Fitting an antibody Fv to a helical face of a MerR regulator

This site asked a binder to cover greasy side chains without burying nearby charges unpaired. The target, a MerR family transcriptional regulator from Cyanophyceae, presented a mostly helical surface on which phenylalanine, leucine and valine lay among arginine, histidine and acidic residues. Every structure and outcome here was computed, and none was measured.

Target: MVTTEMKGLLKIGEVAAVSHLPIKTIRYYEEIGLLTPAVRRSEANYRLFEPNVLGRLAFIKRSQSLGLSLREIQEILAVHDQGQLPCDDVKQNLQQKVQ

Starting Fv: VH: QVQLVQSGAEVKKPGASVKVSCKASGYTLTGPFWSWVRQAPGQGLEWMGVILASRRTQYAQKLQGRVTMTTDTSTSTAYMELRSLRSDDTAVYYCARLYFNYFHVWGQGTTVTVSS VL: DIQMTQSPSSLSASVGDRVTITCRASEDVYIVLSWYQQKPGKAPKLLIYAASFSATGVPSRFSGSGSGTDFTLTISSLQPEDFATYYCQQDKDPSTFGQGTKLEIK

The predicted pose of the binder on its target:
């Protein structure tokens, strides 16, 4: 059995409720790769999210309110995820999670 | 590991401007966010603003119009300029680098004293 | 702006005590909340991010909890080096800090 530790992971409906974003918006962000580091799949192949996705979504919402396009936000997140050489806590959180 | 080294202490008169620099070193930092936080003597931390990569800024409402934050990515240096200084701008000014929404790495602080 | 209110403003405690500091947001900040420790003359140090995740190198006696508007920092067994001022910070939009909680040795 491929076991992703399910404790602490959020379903898309829970993410939508807390972030105040429609489920379709969160699904779209995942589909275009904005959320990739925080996304996992359940054994039934539906989306599960690391809790830190909520901070990532808050960043996306703030950036859009400041006039950034989703493409600009993708570029910023790509640099952030890759060019932020691992601070130990970020690297540990991302690398220790089973996908 | 990342280190943030800020410019030295400044003494200014009311009405002047101050520009504090913050240079990142250590690992390569190609685009994370910079934020500035100040602390008046004996007081708590006060967020001043953030600069997102490539020039988008958000400033604390009370500082809007008096503050400008910029970066120079070729030198991994951030700048904060505060204009029309008043005595209640006397504080230690910190730069910080963010991982998303939290202040992971802080500079050592720059003391700015505004006195007549 | 979102106001962050810490309780208590100051606290005296002994080495070995369990200490709890609370932080309340004036509106929902999800889990976009961090805790910082600051010693006199030093820059703040990140302890907890995303309400409950420990920063690298932070002793396990520090833990965070909460979501929405009510958050707690707990030190399970106070050590001499833990006497400092503690700040919560939300960064949903725009960022704000709590007023601080000064933790003193009894």
């Amino acid at each position: 059995m491929v076991t992703t530790e399910m404790k602490g992971l959020l379903k898309i409906g829970e993410v939508a409720a807390v972030s105040h974003l429609p489920i379709k918006t969160i699904r779209y962000y995942e589909e275009i790769g904005l959320l990739t580091p925080a996304v996992r799949r359940s054994e039934a192949n539906y989306r599960l999210f690391e809790p830190n996705v909520l901070g990532r979504l808050a960043f996306i919402k703030r950036s859009q309110s400041l006039g950034l396009s989703l493409r600009e936000i993708q570029e910023i997140l790509a640099v952030h995820d890759q060019g932020q050489l691992p601070c130990d806590d970020v690297k540990q959180n991302l690398q220790q999670k089973v996908q | 590991q990342v280190q943030l080294v800020q410019s030295g202490a400044e003494v200014k008169k009311p009405g002047a401007s101050v520009k504090v620099s913050c240079k990142a070193s250590g690992y390569t930092l190609t685009g994370p966010f910079w934020s500035w936080v100040r602390q008046a003597p004996g007081q708590g931390l006060e967020w001043m603003g953030v600069i997102l990569a490539s020039r988008r800024t958000q400033y604390a409402q009370k500082l809007q119009g008096r503050v400008t934050m910029t970066t120079d990515t070729s030198t991994s240096t951030a700048y904060m300029e505060l204009r029309s200084l008043r005595s209640d701008d006397t504080a230690v000014y910190y730069c910080a680098r963010l991982y998303f929404n939290y202040f992971h790495v802080w500079g050592q602080g720059t003391t700015v004293t505004v006195s007549s | 702006d979102i106001q962050m209110t810490q309780s208590p403003s100051s606290l005296s405690a002994s080495v070995g005590d369990r200490v709890t500091i609370t932080c309340r947001a004036s509106e929902d900040v999800y889990i976009v909340l961090s805790w910082y420790q600051q010693k006199p003359g030093k820059a703040p140090k990140l302890l907890i991010y995303a309400a409950s995740f420990s920063a690298t190198g932070v002793p396990s006696r520090f833990s965070g909890s909460g979501s929405g508007t009510d958050f707690t920092l707990t030190i399970s067994s106070l050590q001499p080096e833990d006497f400092a001022t503690y700040y919560c910070q939300q960064d949903k939009d725009p960022s704000t800090f709590g007023q601080g909680t000064k933790l003193e040795i009894k």

Numbering runs sequentially along each chain, not by an antibody scheme. Binder residues carry VH or VL, and unprefixed residues are the target's. The starting Fv served as the first working design.

The first variant was VH L52Y/Y99A. VH Leu52 had rested on Leu68, and VH Tyr99 on His80. Predicted affinity fell sharply, and no reliable pose emerged. Crowding near Leu68 or loss of the ring against His80 could have been responsible.

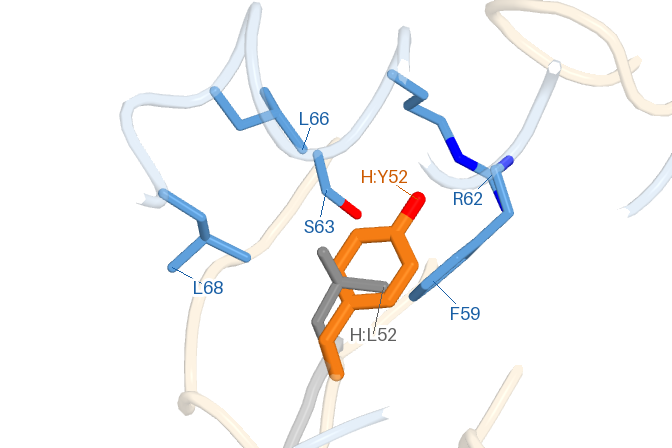
VH L52Y overlaid on the earlier pose near Leu66 and Leu68, with the old side chain gray, the new one orange and target residues blue. In every panel, a dashed line is a polar contact in that particular model; the text follows the consensus of the predictions, so the two can differ.

VH H104V came with VL Y30N. VH His104 had no steady contact, while VL Tyr30 lay against Val18 and Ser19. Computed binding went down, and the Fv found no dependable placement. Losing the tyrosine's broad surface was one possible cause.

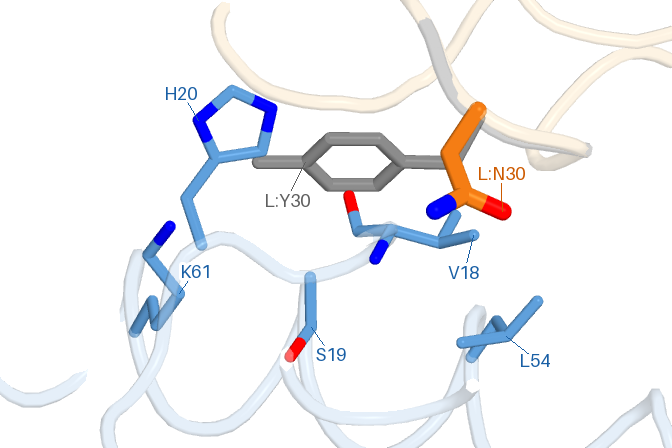
VL Y30N overlaid on the earlier pose beside Val18 and Ser19.

VH P32Y/F100L replaced a proline lacking steady contacts and a phenylalanine touching Arg56, Phe59, Leu77 and His80. The variant was expected to be a stronger binder and became the working design. VH Tyr32 reached Val79, VH Leu100 kept Phe59 and His80, and VH Gln58 gained a hydrogen bond to Arg62. VH Tyr99 and VH His104 also met Leu85 and Pro86, respectively. A smaller hydrophobe at VH 100 may have let the loops settle, although neither edit was isolated.

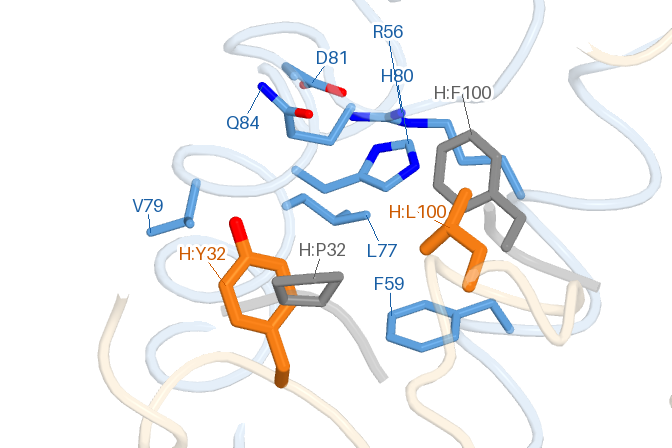
VH P32Y/F100L with Phe59, Val79 and His80.

VH Y99H and VL D91G altered a ring lying on His80 and Leu85 and an aspartate holding Arg62 by a salt bridge and a backbone hydrogen bond. Predicted affinity rose, and both edits were carried forward. VH His99 added Pro86 to its contacts. VL Gly91 only grazed Arg62, which now bonded to the backbone at VL Pro94. The salt bridge was apparently dispensable, perhaps because glycine left room for this alternative.

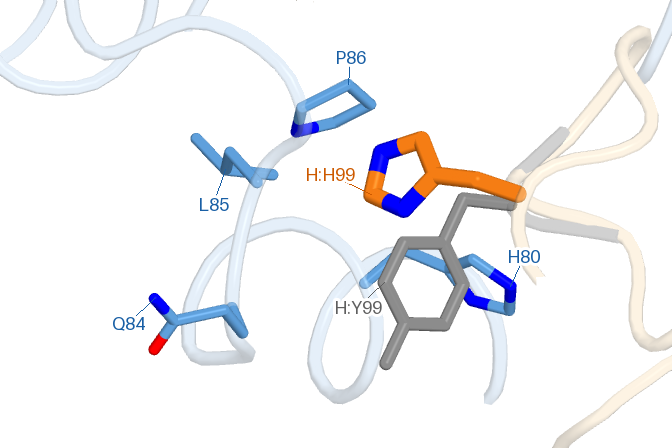
VH Y99H beside His80, Leu85 and Pro86.

VH F33S/N101S removed a ring contacting Phe59, Leu66 and Leu68, and an amide hydrogen-bonded to the Gly55 backbone. Computed binding dropped steeply, leaving no trustworthy pose. Serine was probably too small to fill either role.

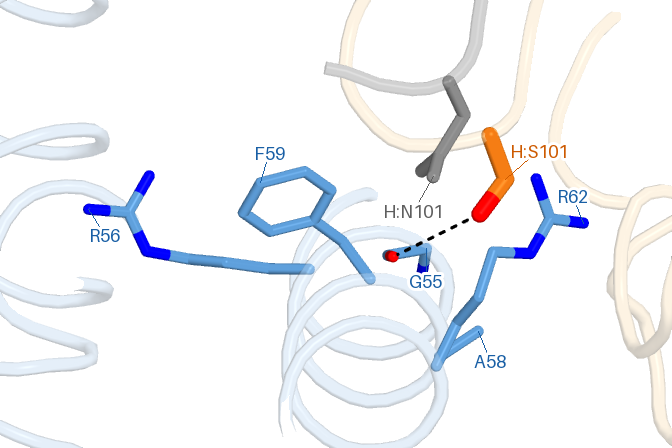
VH N101S near Gly55, Ala58 and Phe59.

VH N101K with VL G91L changed the same asparagine and the glycine skimming Arg62. A much weaker binder was predicted, in a different pose. VH Lys101 formed a salt bridge with Glu75 and touched Ile76, while VL Leu91 made a backbone hydrogen bond with Arg62. These contacts apparently could not make up for the original arrangement.

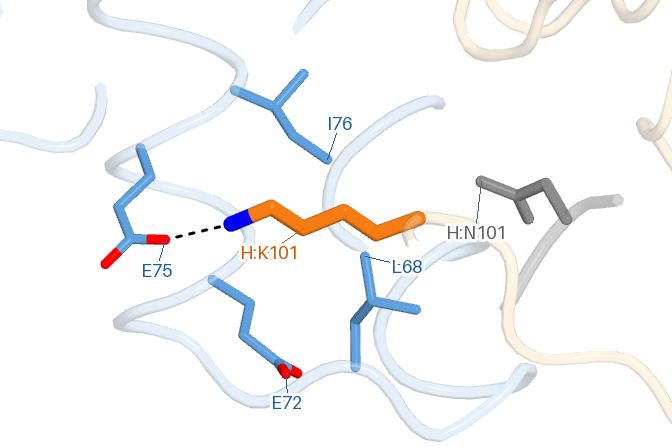
VH N101K near Glu75 and Ile76, with the old binder overlaid on the new pose.

VH H104V with VL Y30N was tried again on the current working design, where VH His104 had no steady partner and VL Tyr30 covered Val18, Ser19, His20 and Leu54. Predicted affinity held about level. The pose shifted, VL Asn30 retained Val18 and Leu54, and VH Val104 stayed unengaged. The cost of this pair evidently depended on the surrounding interface.

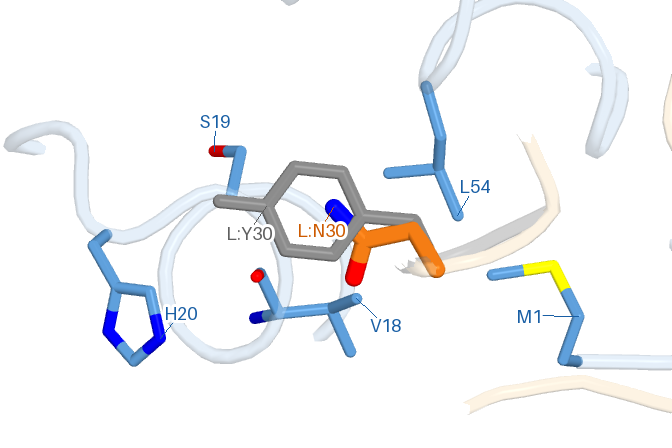
VL Y30N with Val18, Ser19, His20 and Leu54.

VH L52A/L98I was combined with VL P94F. VH Leu52 touched Leu68, while VH Leu98 and VL Pro94 made backbone hydrogen bonds with His80 and Arg62, respectively. Computed binding hardly moved, and the edits were not kept. Both bonds survived, plausibly because they did not need a particular side chain. VH Ala52 only brushed Leu66 and Leu68, VH Arg56 lost Leu68, and VL Tyr30 lost Ser19.

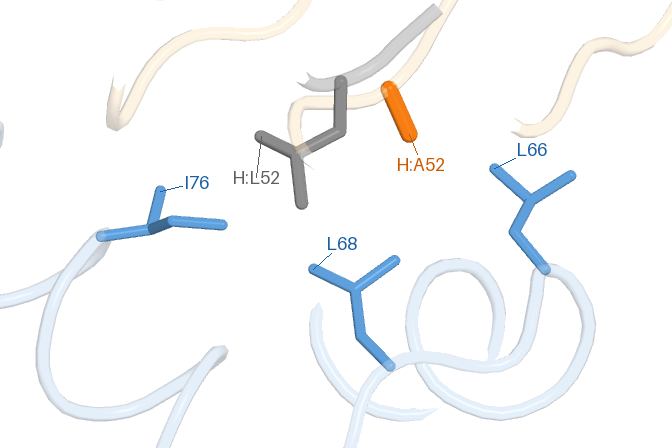
VH L52A near Leu66, Leu68 and Ile76.

VH G31A/Y32S came with VL F53Y. VH Gly31 had grazed Ile76 and Val79, VH Tyr32 lay on Val79 and His80, and VL Phe53 had no steady contact. The variant was expected to bind about as well as the working design. Neither new VH residue held a contact, and VL Tyr53 just reached Glu50, Pro51 and Asn52. This suggested that VH Tyr32 contributed little.

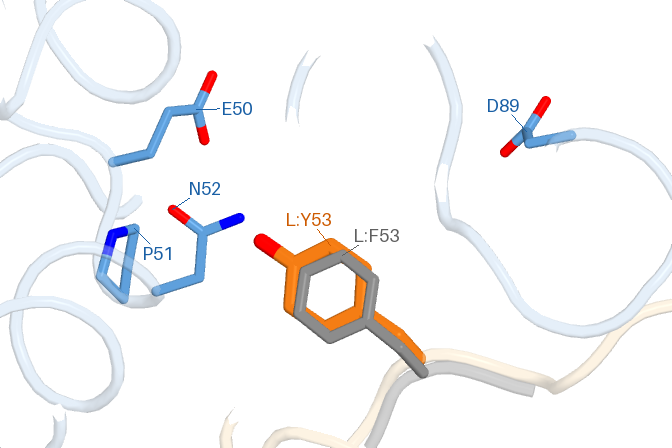
VL F53Y beside Glu50, Pro51 and Asn52.

VL I31V/K92T shortened an isoleucine on Pro51 and a lysine that skimmed Ala58. Predicted affinity fell. VL Val31 touched Leu54 instead, VL Thr92 grazed Arg62, and the bond between VL Pro94 and Arg62 disappeared. Giving up that bond or the Pro51 contact may explain the decline.

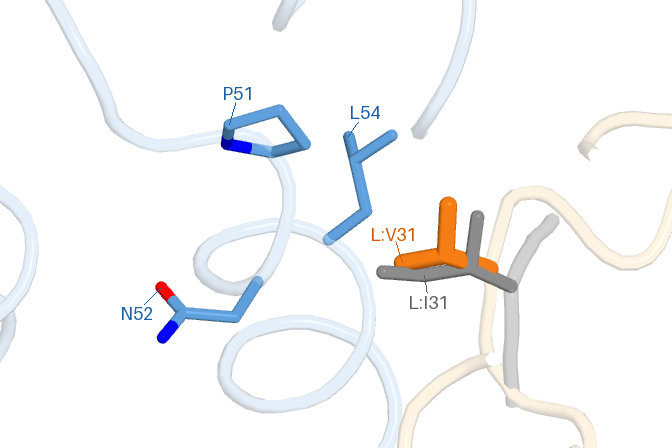
VL I31V with Pro51, Asn52 and Leu54.

VH F33K/H104Y with VL G91R replaced the ring on Phe59, Leu66 and Leu68, the unengaged histidine, and the glycine near Arg62. Computed binding went far down, with no credible pose. Lysine against a hydrophobic patch and arginine beside another arginine were both plausible liabilities.

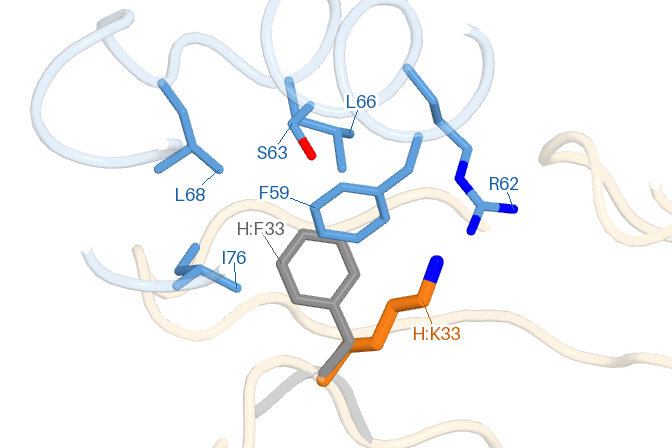
VH F33K overlaid on the earlier pose near Phe59, Leu66 and Leu68.

In VH Y32D/R56K/H99Y, the old tyrosine touched Val79 and His80, the arginine lay along Gly67 and Leu68 and paired with Glu72, and the histidine met His80, Leu85 and Pro86. Predicted affinity was essentially unchanged. In a shifted pose, VH Asp32 had no steady contact, VH Lys56 hydrogen-bonded to the Leu66 backbone, and VH Phe33 gained His80. VH Tyr99 kept the histidine's partners, suggesting that either ring could serve.

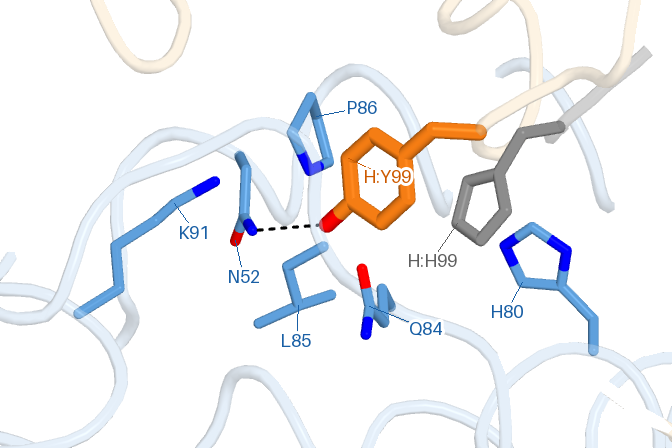
VH H99Y with His80, Leu85 and Pro86.

VH F33L/L100H was paired with VL T56L. VH Phe33 covered Phe59, Leu66 and Leu68, VH Leu100 met Phe59, Leu77 and His80, and VL Thr56 grazed Asp88. This was expected to be a far weaker binder, and its placement was uncertain. Both VH edits bordered Phe59, so poorer hydrophobic packing there was a likely cause.

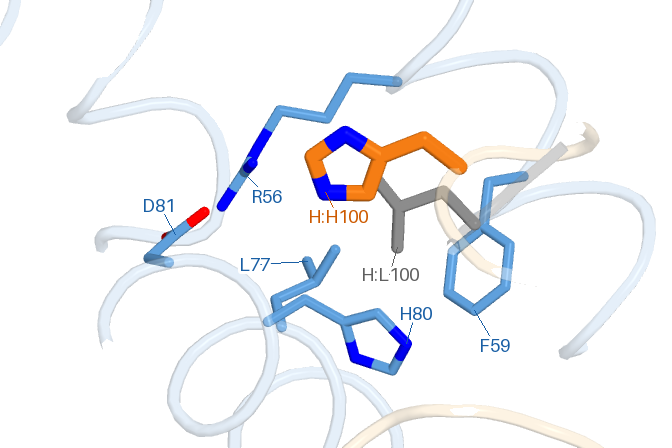
VH L100H overlaid on the earlier pose near Phe59, Leu77 and His80.

VH L100F/N101A/Y102W changed that leucine, the asparagine bonded to Gly55, and a tyrosine without steady contacts. Computed binding went down. The pose shifted, with VH Phe100 on Gly55, Arg56, Phe59 and His80, VH Trp102 on Gly55, and VH Ala101 barely reaching Ala58. VL contacts with Val18 and Pro51 were lost or rearranged. The added bulk seemingly did not compensate for the missing hydrogen bond.

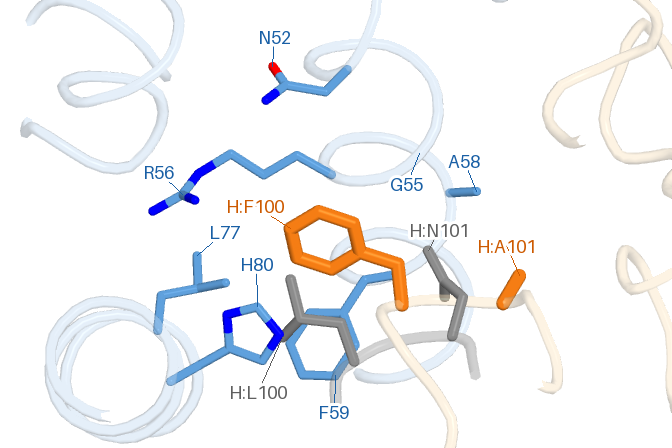
VH L100F/N101A with Gly55, Phe59 and His80.

VH L52K/Y102H replaced the leucine on Leu68 and the unengaged tyrosine. Predicted affinity plunged. In a shifted pose, VH Lys52 still touched Leu68, VH His102 had no steady partner, and VL Gly91 gained a backbone bond to Arg62. An unpaired charge beside hydrophobic residues may have been costly.

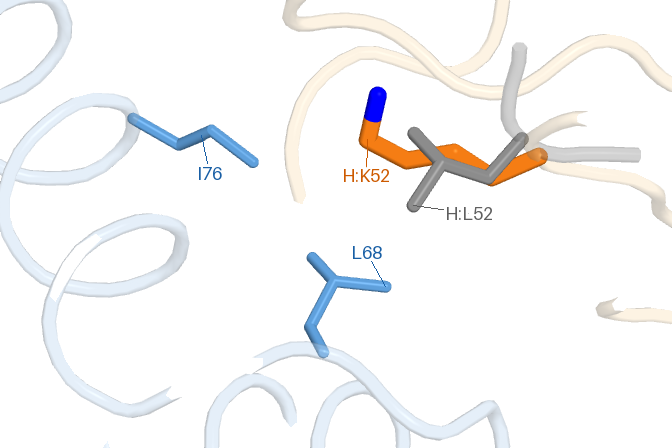
VH L52K beside Leu68 and Ile76.

VH L52Y/N101Y put rings in place of the leucine on Leu68 and the asparagine bonded to Gly55. A weaker binder was predicted. VH Tyr52 moved onto Leu66, and VH Tyr101 leaned on Gly55 without the hydrogen bond. Both positions probably suited something more compact.

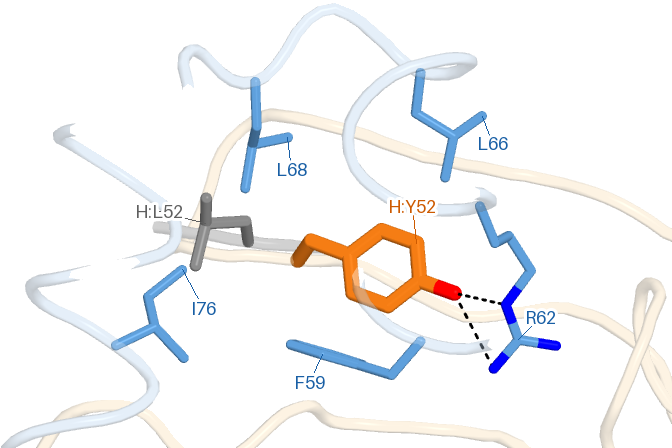
VH L52Y near Phe59, Leu66 and Leu68.

VL Y30R/F53T changed the tyrosine spanning Val18, Ser19, His20 and Leu54, and a phenylalanine with no steady contact. Computed binding fell sharply. VL Arg30 hydrogen-bonded to the backbones of Val18 and Ser19 but left His20 and Leu54, while VL Thr53 stayed unengaged. The contacts did not readily explain so large a drop.

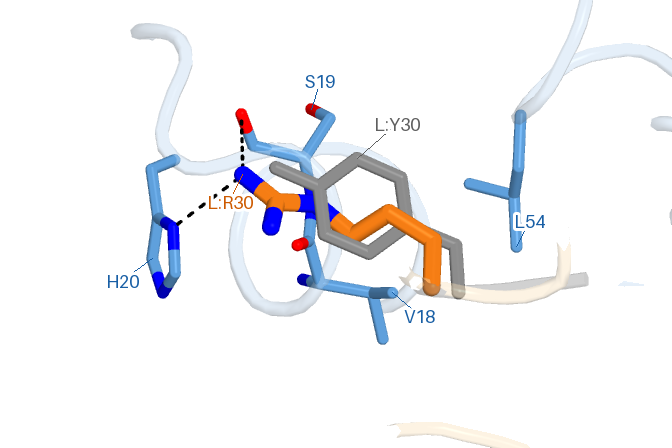
VL Y30R with Val18, Ser19, His20 and Leu54.

VH L52A/Y102W came with VL I31N, altering the leucine on Leu68, the unengaged tyrosine, and the isoleucine on Pro51. Predicted affinity rose, and this became the working design. The pose shifted and VL Asn31 hydrogen-bonded to the Pro51 backbone, while VH Ala52 grazed Leu66 and Leu68 and VH Trp102 held no steady contact. The new bond was a plausible contributor, but the edits were not separated.

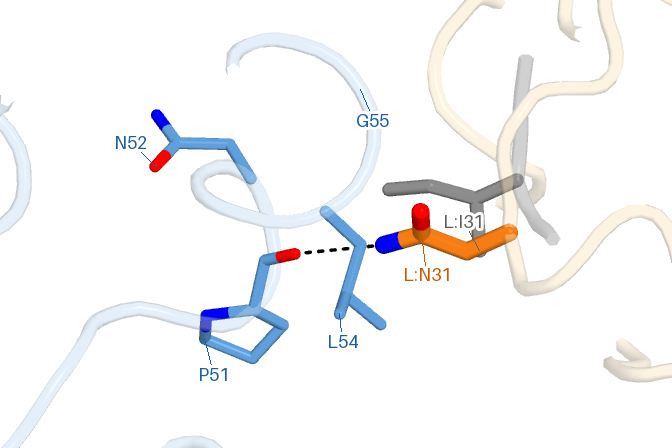
VL I31N with Pro51, Asn52 and Leu54.

That variant was the best overall, carrying VH P32Y/L52A/Y99H/F100L/Y102W and VL I31N/D91G. It was expected to be a much stronger binder than the start, although its modelled interface was only moderately certain.

Final Fv: VH: QVQLVQSGAEVKKPGASVKVSCKASGYTLTGYFWSWVRQAPGQGLEWMGVIAASRRTQYAQKLQGRVTMTTDTSTSTAYMELRSLRSDDTAVYYCARLHLNWFHVWGQGTTVTVSS VL: DIQMTQSPSSLSASVGDRVTITCRASEDVYNVLSWYQQKPGKAPKLLIYAASFSATGVPSRFSGSGSGTDFTLTISSLQPEDFATYYCQQGKDPSTFGQGTKLEIK

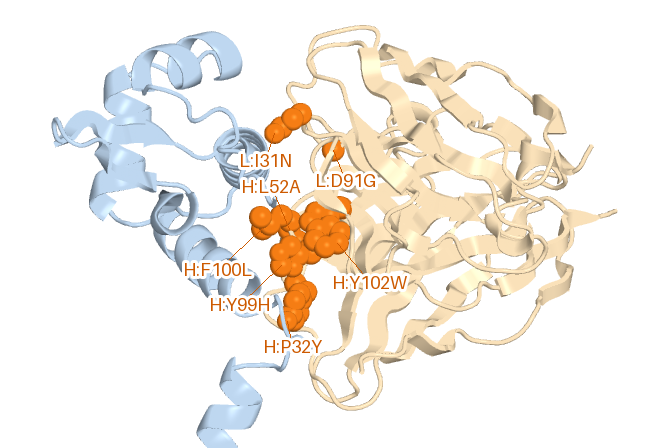
The final complex, with the target pale blue, the binder pale orange and side chains differing from the start as orange spheres.

The predictions favored a hydrophobic center, with VH Phe33 on Phe59 and Leu68, VH Leu100 on Phe59 and His80, and a histidine or tyrosine ring at VH 99 against His80. Around it, they favored hydrogen bonds involving backbone: VH Asn101 to Gly55, VL Asn31 to Pro51, and the main chain at VL 94 to Arg62. Alanine or leucine suited VH 52, glycine suited VL 91, and VL Tyr30 covered Val18 and Leu54. VH 32 tolerated very different residues.

Because edits always came in groups, the cautions remained inferences. The predictions argued against replacing VH Phe33 or VH Asn101, against tyrosine or lysine at VH 52, and against long side chains at VL 91. Variants that introduced positive charge at VH 33, 52 or 101, or at VL 30 or 91, all had much lower computed binding, even when new polar contacts formed.